The target is a luciferase-like domain-containing protein from Acidimicrobiales.

Target sequence: MVNWLSVEDTTRVTAIVRGAAAAAGRPEPELVARLFVCPSTERDLVLAQAKRLVAAYVNVPVYRAFHEWIGRTEVLGEHWERWDAGDRAGSLEAMPDEVVDDLLVHGSPDECRAHLDRYVAAGITTPVLSIVPLAGVDVDAAVRDLAPTGNR

Starting nanobody, numbered sequentially along the chain: QVQLQESGGGLVQAGGSLRLSCAASGNISIILGMGWYRQAPGKEREFVAGIFSEDSKYYADSVKGRFTISRDNAKNTVYLQMNSLKPEDTAVYYCAVLALEGGNLADMKQYWGQGTQVTVSS

Here is the predicted structure of the unmutated complex.
Amino acid sequence: MVNWLSVEDTTRVTAIVRGAAAAAGRPEPELVARLFVCPSTERDLVLAQAKRLVAAYVNVPVYRAFHEWIGRTEVLGEHWERWDAGDRAGSLEAMPDEVVDDLLVHGSPDECRAHLDRYVAAGITTPVLSIVPLAGVDVDAAVRDLAPTGNR
Amino acid sequence: QVQLQESGGGLVQAGGSLRLSCAASGNISIILGMGWYRQAPGKEREFVAGIFSEDSKYYADSVKGRFTISRDNAKNTVYLQMNSLKPEDTAVYYCAVLALEGGNLADMKQYWGQGTQVTVSS
Repeated sequence: MVNWLSVEDTTRVTAIVRGAAAAAGRPEPELVARLFVCPSTERDLVLAQAKRLVAAYVNVPVYRAFHEWIGRTEVLGEHWERWDAGDRAGSLEAMPDEVVDDLLVHGSPDECRAHLDRYVAAGITTPVLSIVPLAGVDVDAAVRDLAPTGNR
Repeated sequence: QVQLQESGGGLVQAGGSLRLSCAASGNISIILGMGWYRQAPGKEREFVAGIFSEDSKYYADSVKGRFTISRDNAKNTVYLQMNSLKPEDTAVYYCAVLALEGGNLADMKQYWGQGTQVTVSS
């Protein structure tokens, strides 16, 4: 199980890390993050499948604490209420699409690259991509489609 | 490794006030946030309040308007000012810290204090 940050979460976390380094008189640190990517335009199918993964993630105790503290208690409140009651199907219905959109990079390859650029702008120095094979996405094809285009 | 030490608990009458403190010590890489949970007898531990930064403070609905969280970054200390206390606030209060153990943003750990008892009599 690994931490799963939105661009907005990343902005806040990197600011804290950089502030601590500056206060200690240290150079800016290398900042490594795992970014979850599913390059598919099948939005409805991606969201339906991704909610199960996001639900598993936000209910790991340390990650639930993170999302509570960063201000998601209202948006995830109904999801957590149903999850805690043992209503797993209802908990998935209560998972907002927007939380999935925040945590999972998905869409056309161009949309994914634009989203990944926002993570780099948020302060990540070393992005590690994890291809999430939802909606029939082939991992090898996704890696090729997202590769930097270094030639003409 | 992070060690947390809570203080400031005790017995108080309903309507009264208490201020909890929690100091973090040990080999701390980066503290992301500090906060408070509580556990009443026979109940599960619940979120009370958390502070991520000066502009980022979050409270459980049951304590909004009565409790105030604050932080002294120089001392790595978090405070919980508890006003207008009710018997329902009776619990062991636990300090918690979310921290990174390096430059890997996926490597987050949560640390807990030993707890301090708050008892609110009617």

All structures and binding effects here are computed predictions, and none has been measured in an experiment.

What happens when the nanobody takes G50Y and A106D together? G50, in CDR2, only grazes the target's W69, while A106, in CDR3, rests against target V2 and N3. The pair is predicted to be neutral, so the starting design remains the current lead. The nanobody does, however, dock differently. Y50 meets target L45 and hydrogen-bonds to Q49, while D106 forms a salt bridge with target R34 and a hydrogen bond to S130. Since the whole pose shifts, this says little about how either mutation fits the original site.

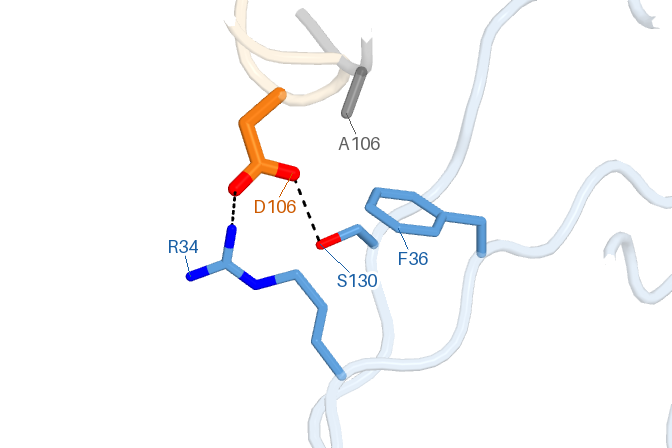
A106D near target R34, F36 and S130, with the designs superimposed and the old side chain in gray, the new one in orange and target residues in blue. These views use one predicted model apiece and draw its polar contacts as dashes; the description keeps to bonds found in a majority of the models.

How does CDR3 respond to L98F with N104I? L98 nestles against target A65, F66 and W69, and N104 brushes target V32. Computed binding goes down sharply, and both mutations are dropped. No reliable complex emerges, so there are no new contacts to read. A phenylalanine ring may be too bulky for the space at 98, but its effect cannot be separated from that of N104I.

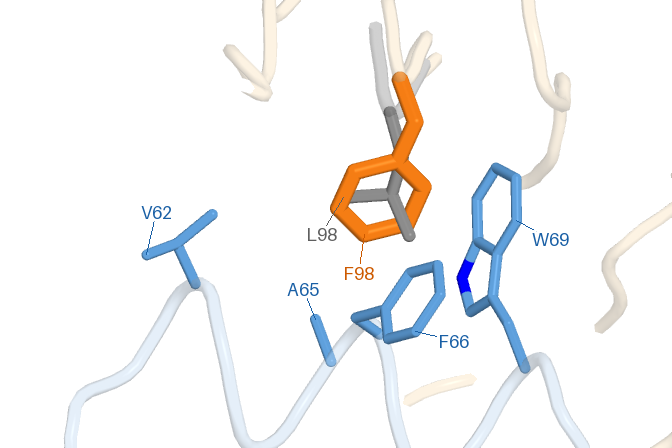
L98F with target V62, A65, F66 and W69.

What about A106E with Q110L, also in CDR3? A106 lies against target V2 and N3, and Q110 against target V62. Predicted affinity increases, and this double mutant becomes the current lead. E106 keeps both of alanine's contacts and adds a salt bridge to target R34. L110 covers target V62 and A65, although the binder's L98 loses touch with A65. An acid beside an arginine and a leucine on a nonpolar helix surface both make chemical sense, but this round cannot divide the credit.

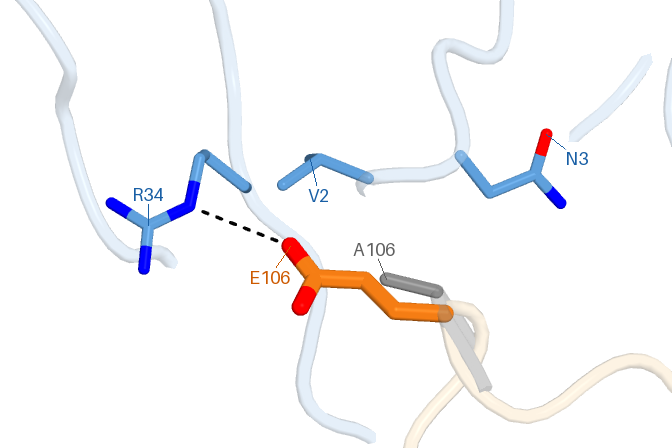
A106E with target V2, N3 and R34.

What does S56Y do in CDR2? The serine donates or accepts a hydrogen bond at the side chain of target R12. Computed binding hardly moves, and the current lead stands. Y56 leans against R12 without that bond, and the binder's L98 regains target A65. Trading a polar contact for ring packing appears to be an even exchange here.

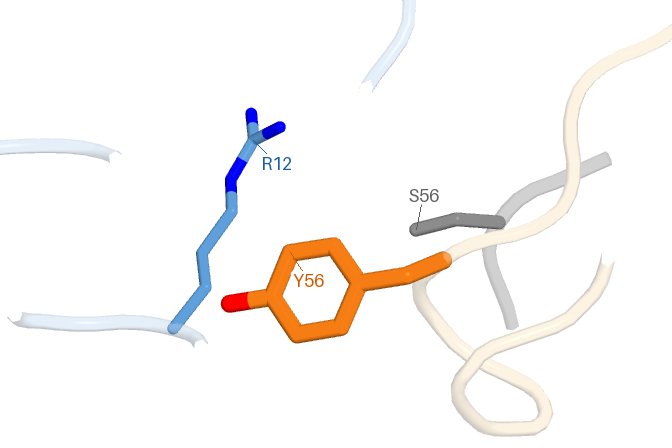
S56Y with target R12.

How does nearby Y58N fare? In the current lead, this tyrosine lies across target W69, I70 and G71 and hydrogen-bonds to the backbone of I70. The mutation is expected to help, and it is carried forward. N58 bonds to the backbone of target W69 instead and still touches G71, while the binder's E106 settles more closely against target R34. Helix ends expose backbone carbonyls, and a short amide may reach one more comfortably than a long phenol does.

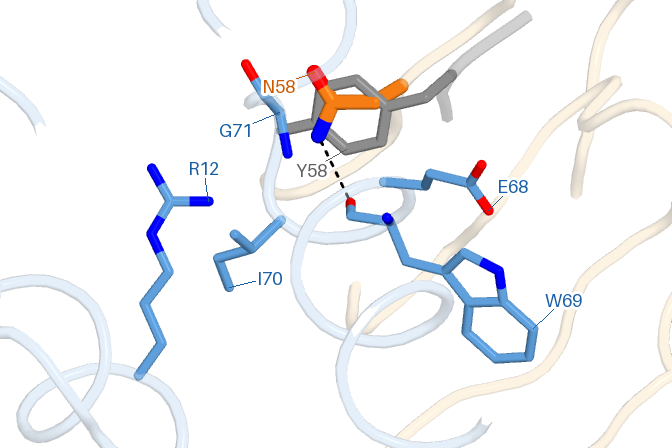
Y58N with target R12, E68, W69, I70 and G71.

What follows from L98R? The leucine sits among target A65, F66 and W69, all nonpolar. The result is a large predicted loss, and leucine stays. R98 touches target V62 and W69 but gives up A65 and F66. Binder F52 picks up target R12 and binder L110 picks up W69, but N58 leaves target G71, and CDR3 loses backbone hydrogen bonds from G103 to target V32 and from L105 to target N3. A long, charged side chain probably fits poorly in this greasy patch and unsettles the loop around it.

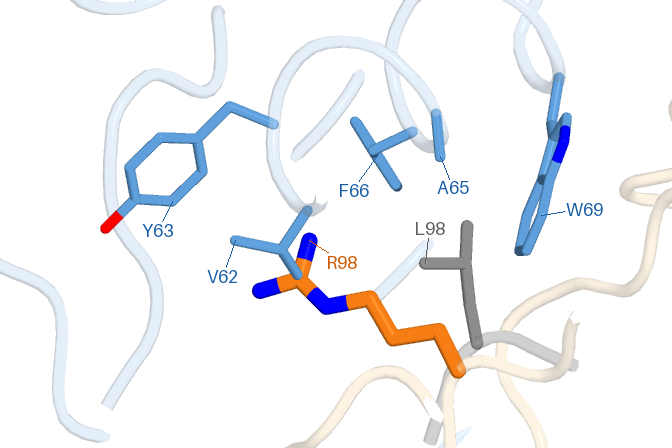
L98R with target V62, Y63, A65, F66 and W69.

What is the effect of L110A? The binder's leucine spans target V62 and A65. Predicted affinity decreases steeply, so the current lead is unchanged. Alanine retains only V62, suggesting that this position needs enough nonpolar bulk to cover both helix residues. That supports a real role for L110, though it does not show how much of the earlier gain came from Q110L.

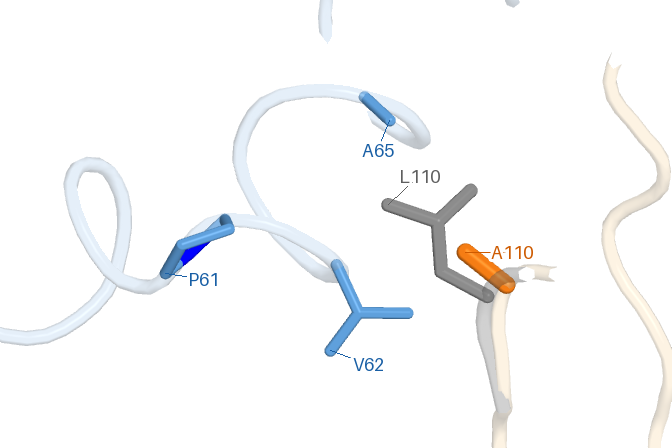
L110A with target P61, V62 and A65.

What happens with G50L on its own? The glycine makes only glancing contact with target W69. This mutation is expected to hurt badly and is set aside. L50 does reach W69, but three binder neighbors each lose a partner on the target: F47 loses W69, F52 loses F66 and N58 loses G71. The space above glycine is probably what lets those neighbors close around the helix.

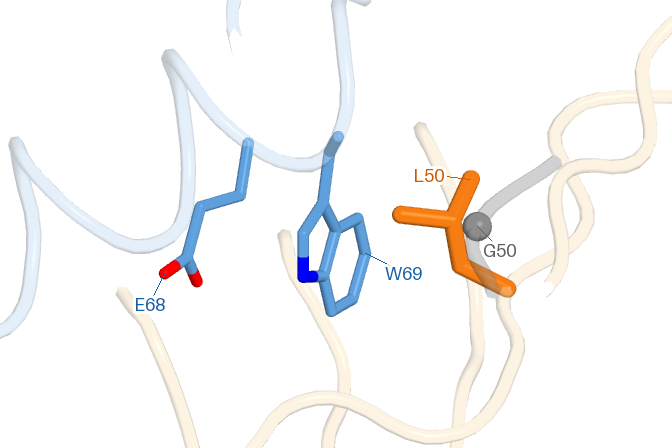
G50L with target E68 and W69.

Does it matter if leucine becomes its isomer, as in L98I? L98 contacts target A65, F66 and W69. Computed binding goes up, and I98 joins the current lead. It holds all three contacts and adds target V62, which the binder's M108 relinquishes. Meanwhile M108 gains target L5, N104 gains target V32 and L110 gains target P61. Isoleucine is just as nonpolar but branches closer to the backbone, a shape that seems to suit the patch and seat the rest of CDR3 more snugly.

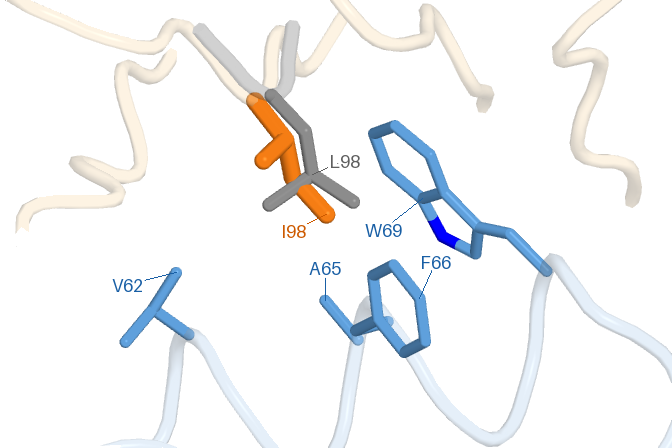
L98I with target V62, A65, F66 and W69.

How does CDR1 take G33Y? This glycine is another that lies just at the edge of target W69. The mutation is predicted to be strongly deleterious and is not kept. The nanobody moves to a different pose, where Y33 merely skims target P133. The likely explanation is that the original arrangement has no room for a ring here.

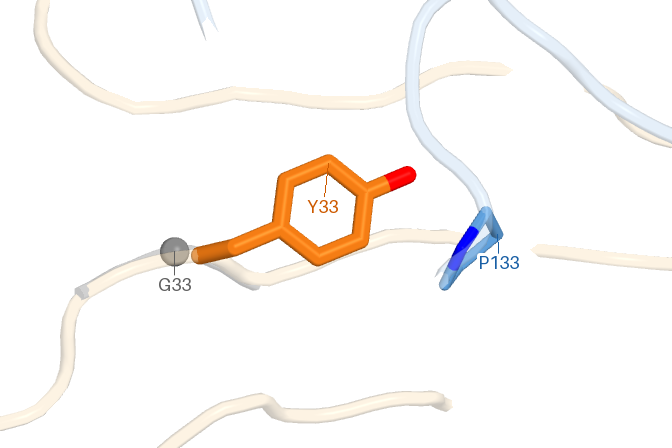
G33Y near target P133, with the designs superimposed.

What about I30M, in the same loop? The isoleucine rests on target V17 and A20. There is no appreciable predicted change, and the current lead keeps I30. Methionine touches the same two residues, so this stretch of helix seems to accept either a branched or a flexible nonpolar side chain.

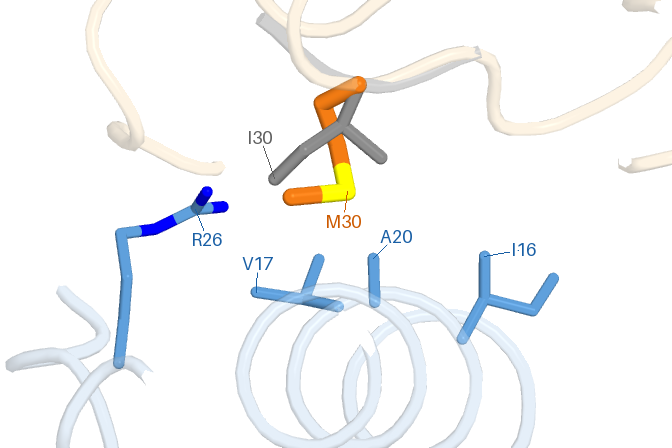
I30M with target I16, V17, A20 and R26.

What does N104V do to CDR3? The asparagine now lies against V32, on a target strand. Predicted affinity stays about level, and the mutation is left behind. The contacts shift considerably all the same. Binder V104 and E106 form backbone hydrogen bonds with target M1, and M108 gains target Y63. In exchange, G103 and L105 lose their backbone bonds to target V32, and L105 leaves target V13. One backbone pairing apparently compensates for the other.

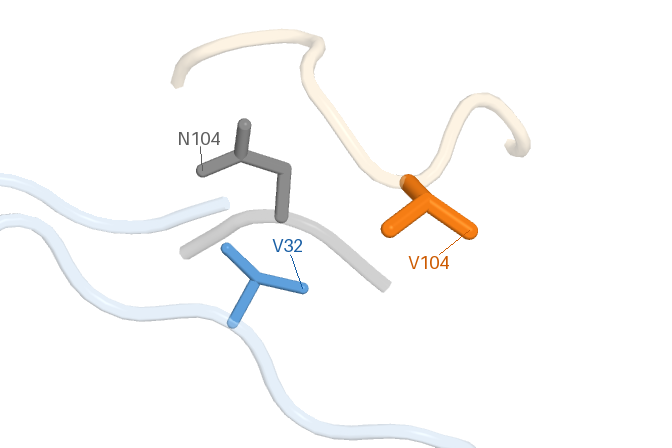
N104V with target V32.

How does an acid fare at position 50, with G50D? The binder's glycine still only grazes target W69. Computed binding falls a long way, so glycine remains. The variant has no dependable docked structure. Aspartate would presumably crowd the same space that leucine did, and would also bury a charge near target E68.

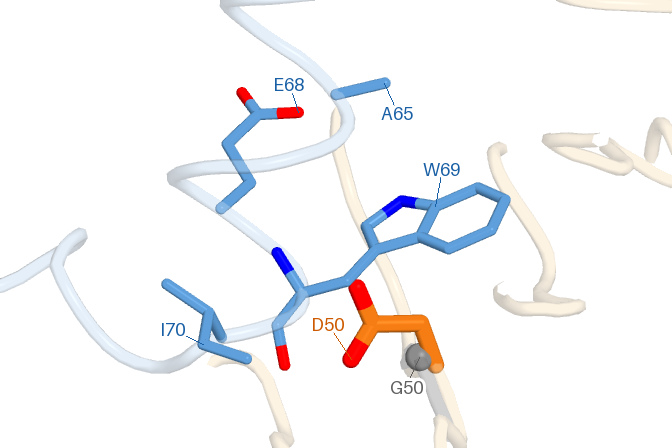
G50D with target A65, E68, W69 and I70, with the designs superimposed.

What comes of combining L32F with A96T? L32, in CDR1, touches target V13 and I16, while A96, in CDR3, sits against target W69. Together they bring a large predicted loss, and neither is adopted. F32 extends to target V17, T96 still meets W69, and binder E106 gains target M1. But CDR3 loses three contacts: N104 with target V32, L105 with target V13 and M108 with target N3. Extra bulk at either position might nudge the loop out of place, and the pair does not reveal which is responsible.

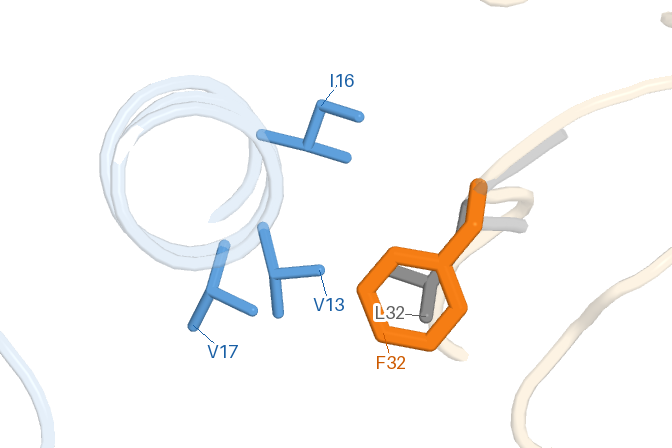
L32F with target V13, I16 and V17.

And if L32F is paired with G50R? The binder's leucine again starts out against target V13 and I16, and its glycine on the fringe of target W69. This combination is expected to hurt severely, leaving the current lead in place. No trustworthy pose is found. Arginine could account for that alone, given how leucine and aspartate behave at 50, so the effect of L32F by itself remains unknown.

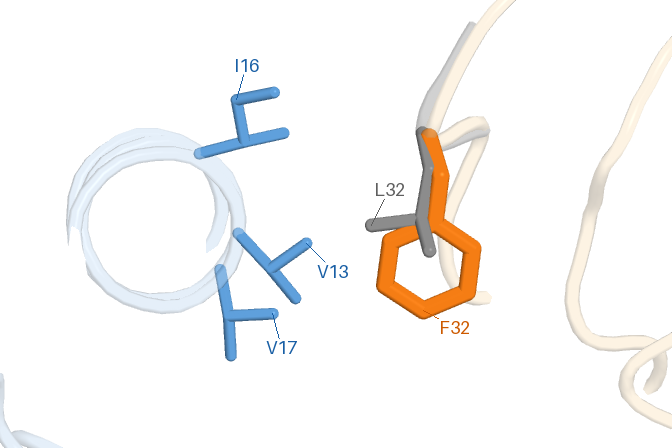
L32F with target V13, I16 and V17, with the designs superimposed.

What does one added hydroxyl do in F52Y? This CDR2 ring bridges two target helices, touching I16, F66, W69 and I70. The mutation is predicted to be neutral, and F52 is retained. Tyrosine preserves all four contacts and adds a hydrogen bond to the backbone of target F66. That bond may only repay the cost of stripping water from the hydroxyl.

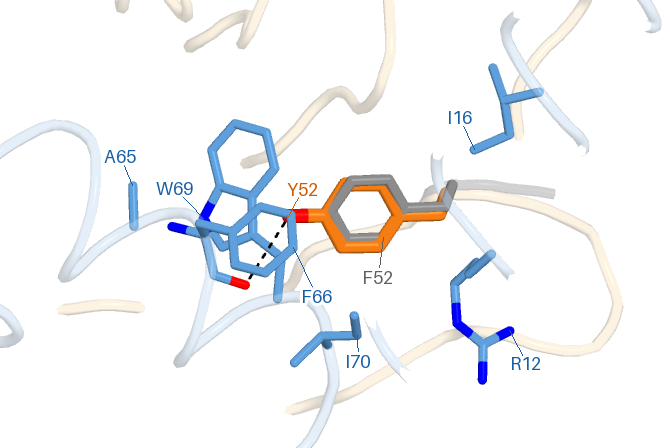
F52Y with target R12, I16, A65, F66, W69 and I70.

The best design overall carries Y58N, L98I, A106E and Q110L. Its predicted binding is far better than the starting nanobody's, and its interface is modelled with confidence.

Final sequence: QVQLQESGGGLVQAGGSLRLSCAASGNISIILGMGWYRQAPGKEREFVAGIFSEDSKNYADSVKGRFTISRDNAKNTVYLQMNSLKPEDTAVYYCAVIALEGGNLEDMKLYWGQGTQVTVSS

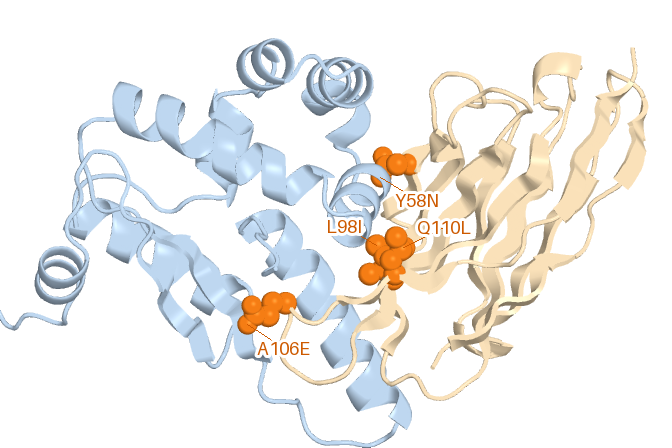
The final complex, with the target in pale blue, the binder in pale orange and the side chains that differ from the start as orange spheres.

Above all, the predictions favor a close, largely nonpolar fit around the target helix bearing V62, A65, F66 and W69. Binder Y37, F47, F52, N58, A96 and I98 surround W69, with Y37 hydrogen-bonding to both it and target E68. Isoleucine is the best residue tried at 98, leucine far outdoes alanine at 110, and either phenylalanine or tyrosine serves at 52. At 58, a short amide that reaches the target backbone is preferred to tyrosine.

Around that core, binder I30 and L32 provide nonpolar cover for target V13, I16, V17 and A20. G103 and L105 pair with the backbone of target V32, M108 meets target N3, L5 and F66, and E106 supplies an acid for target R34, although its benefit is never tested alone. Binder positions 30, 56 and 104 tolerate the single mutations tried there.

The predictions argue against arginine at 98, trimming 110 to alanine, and filling the space at G33 or G50, where the only neutral variant docks in another pose. L32F, A96T, L98F and N104I deserve caution, but each appears only in pairs. Extra contacts alone do not promise a predicted gain: this target favors side chains that fit while leaving their neighbors seated.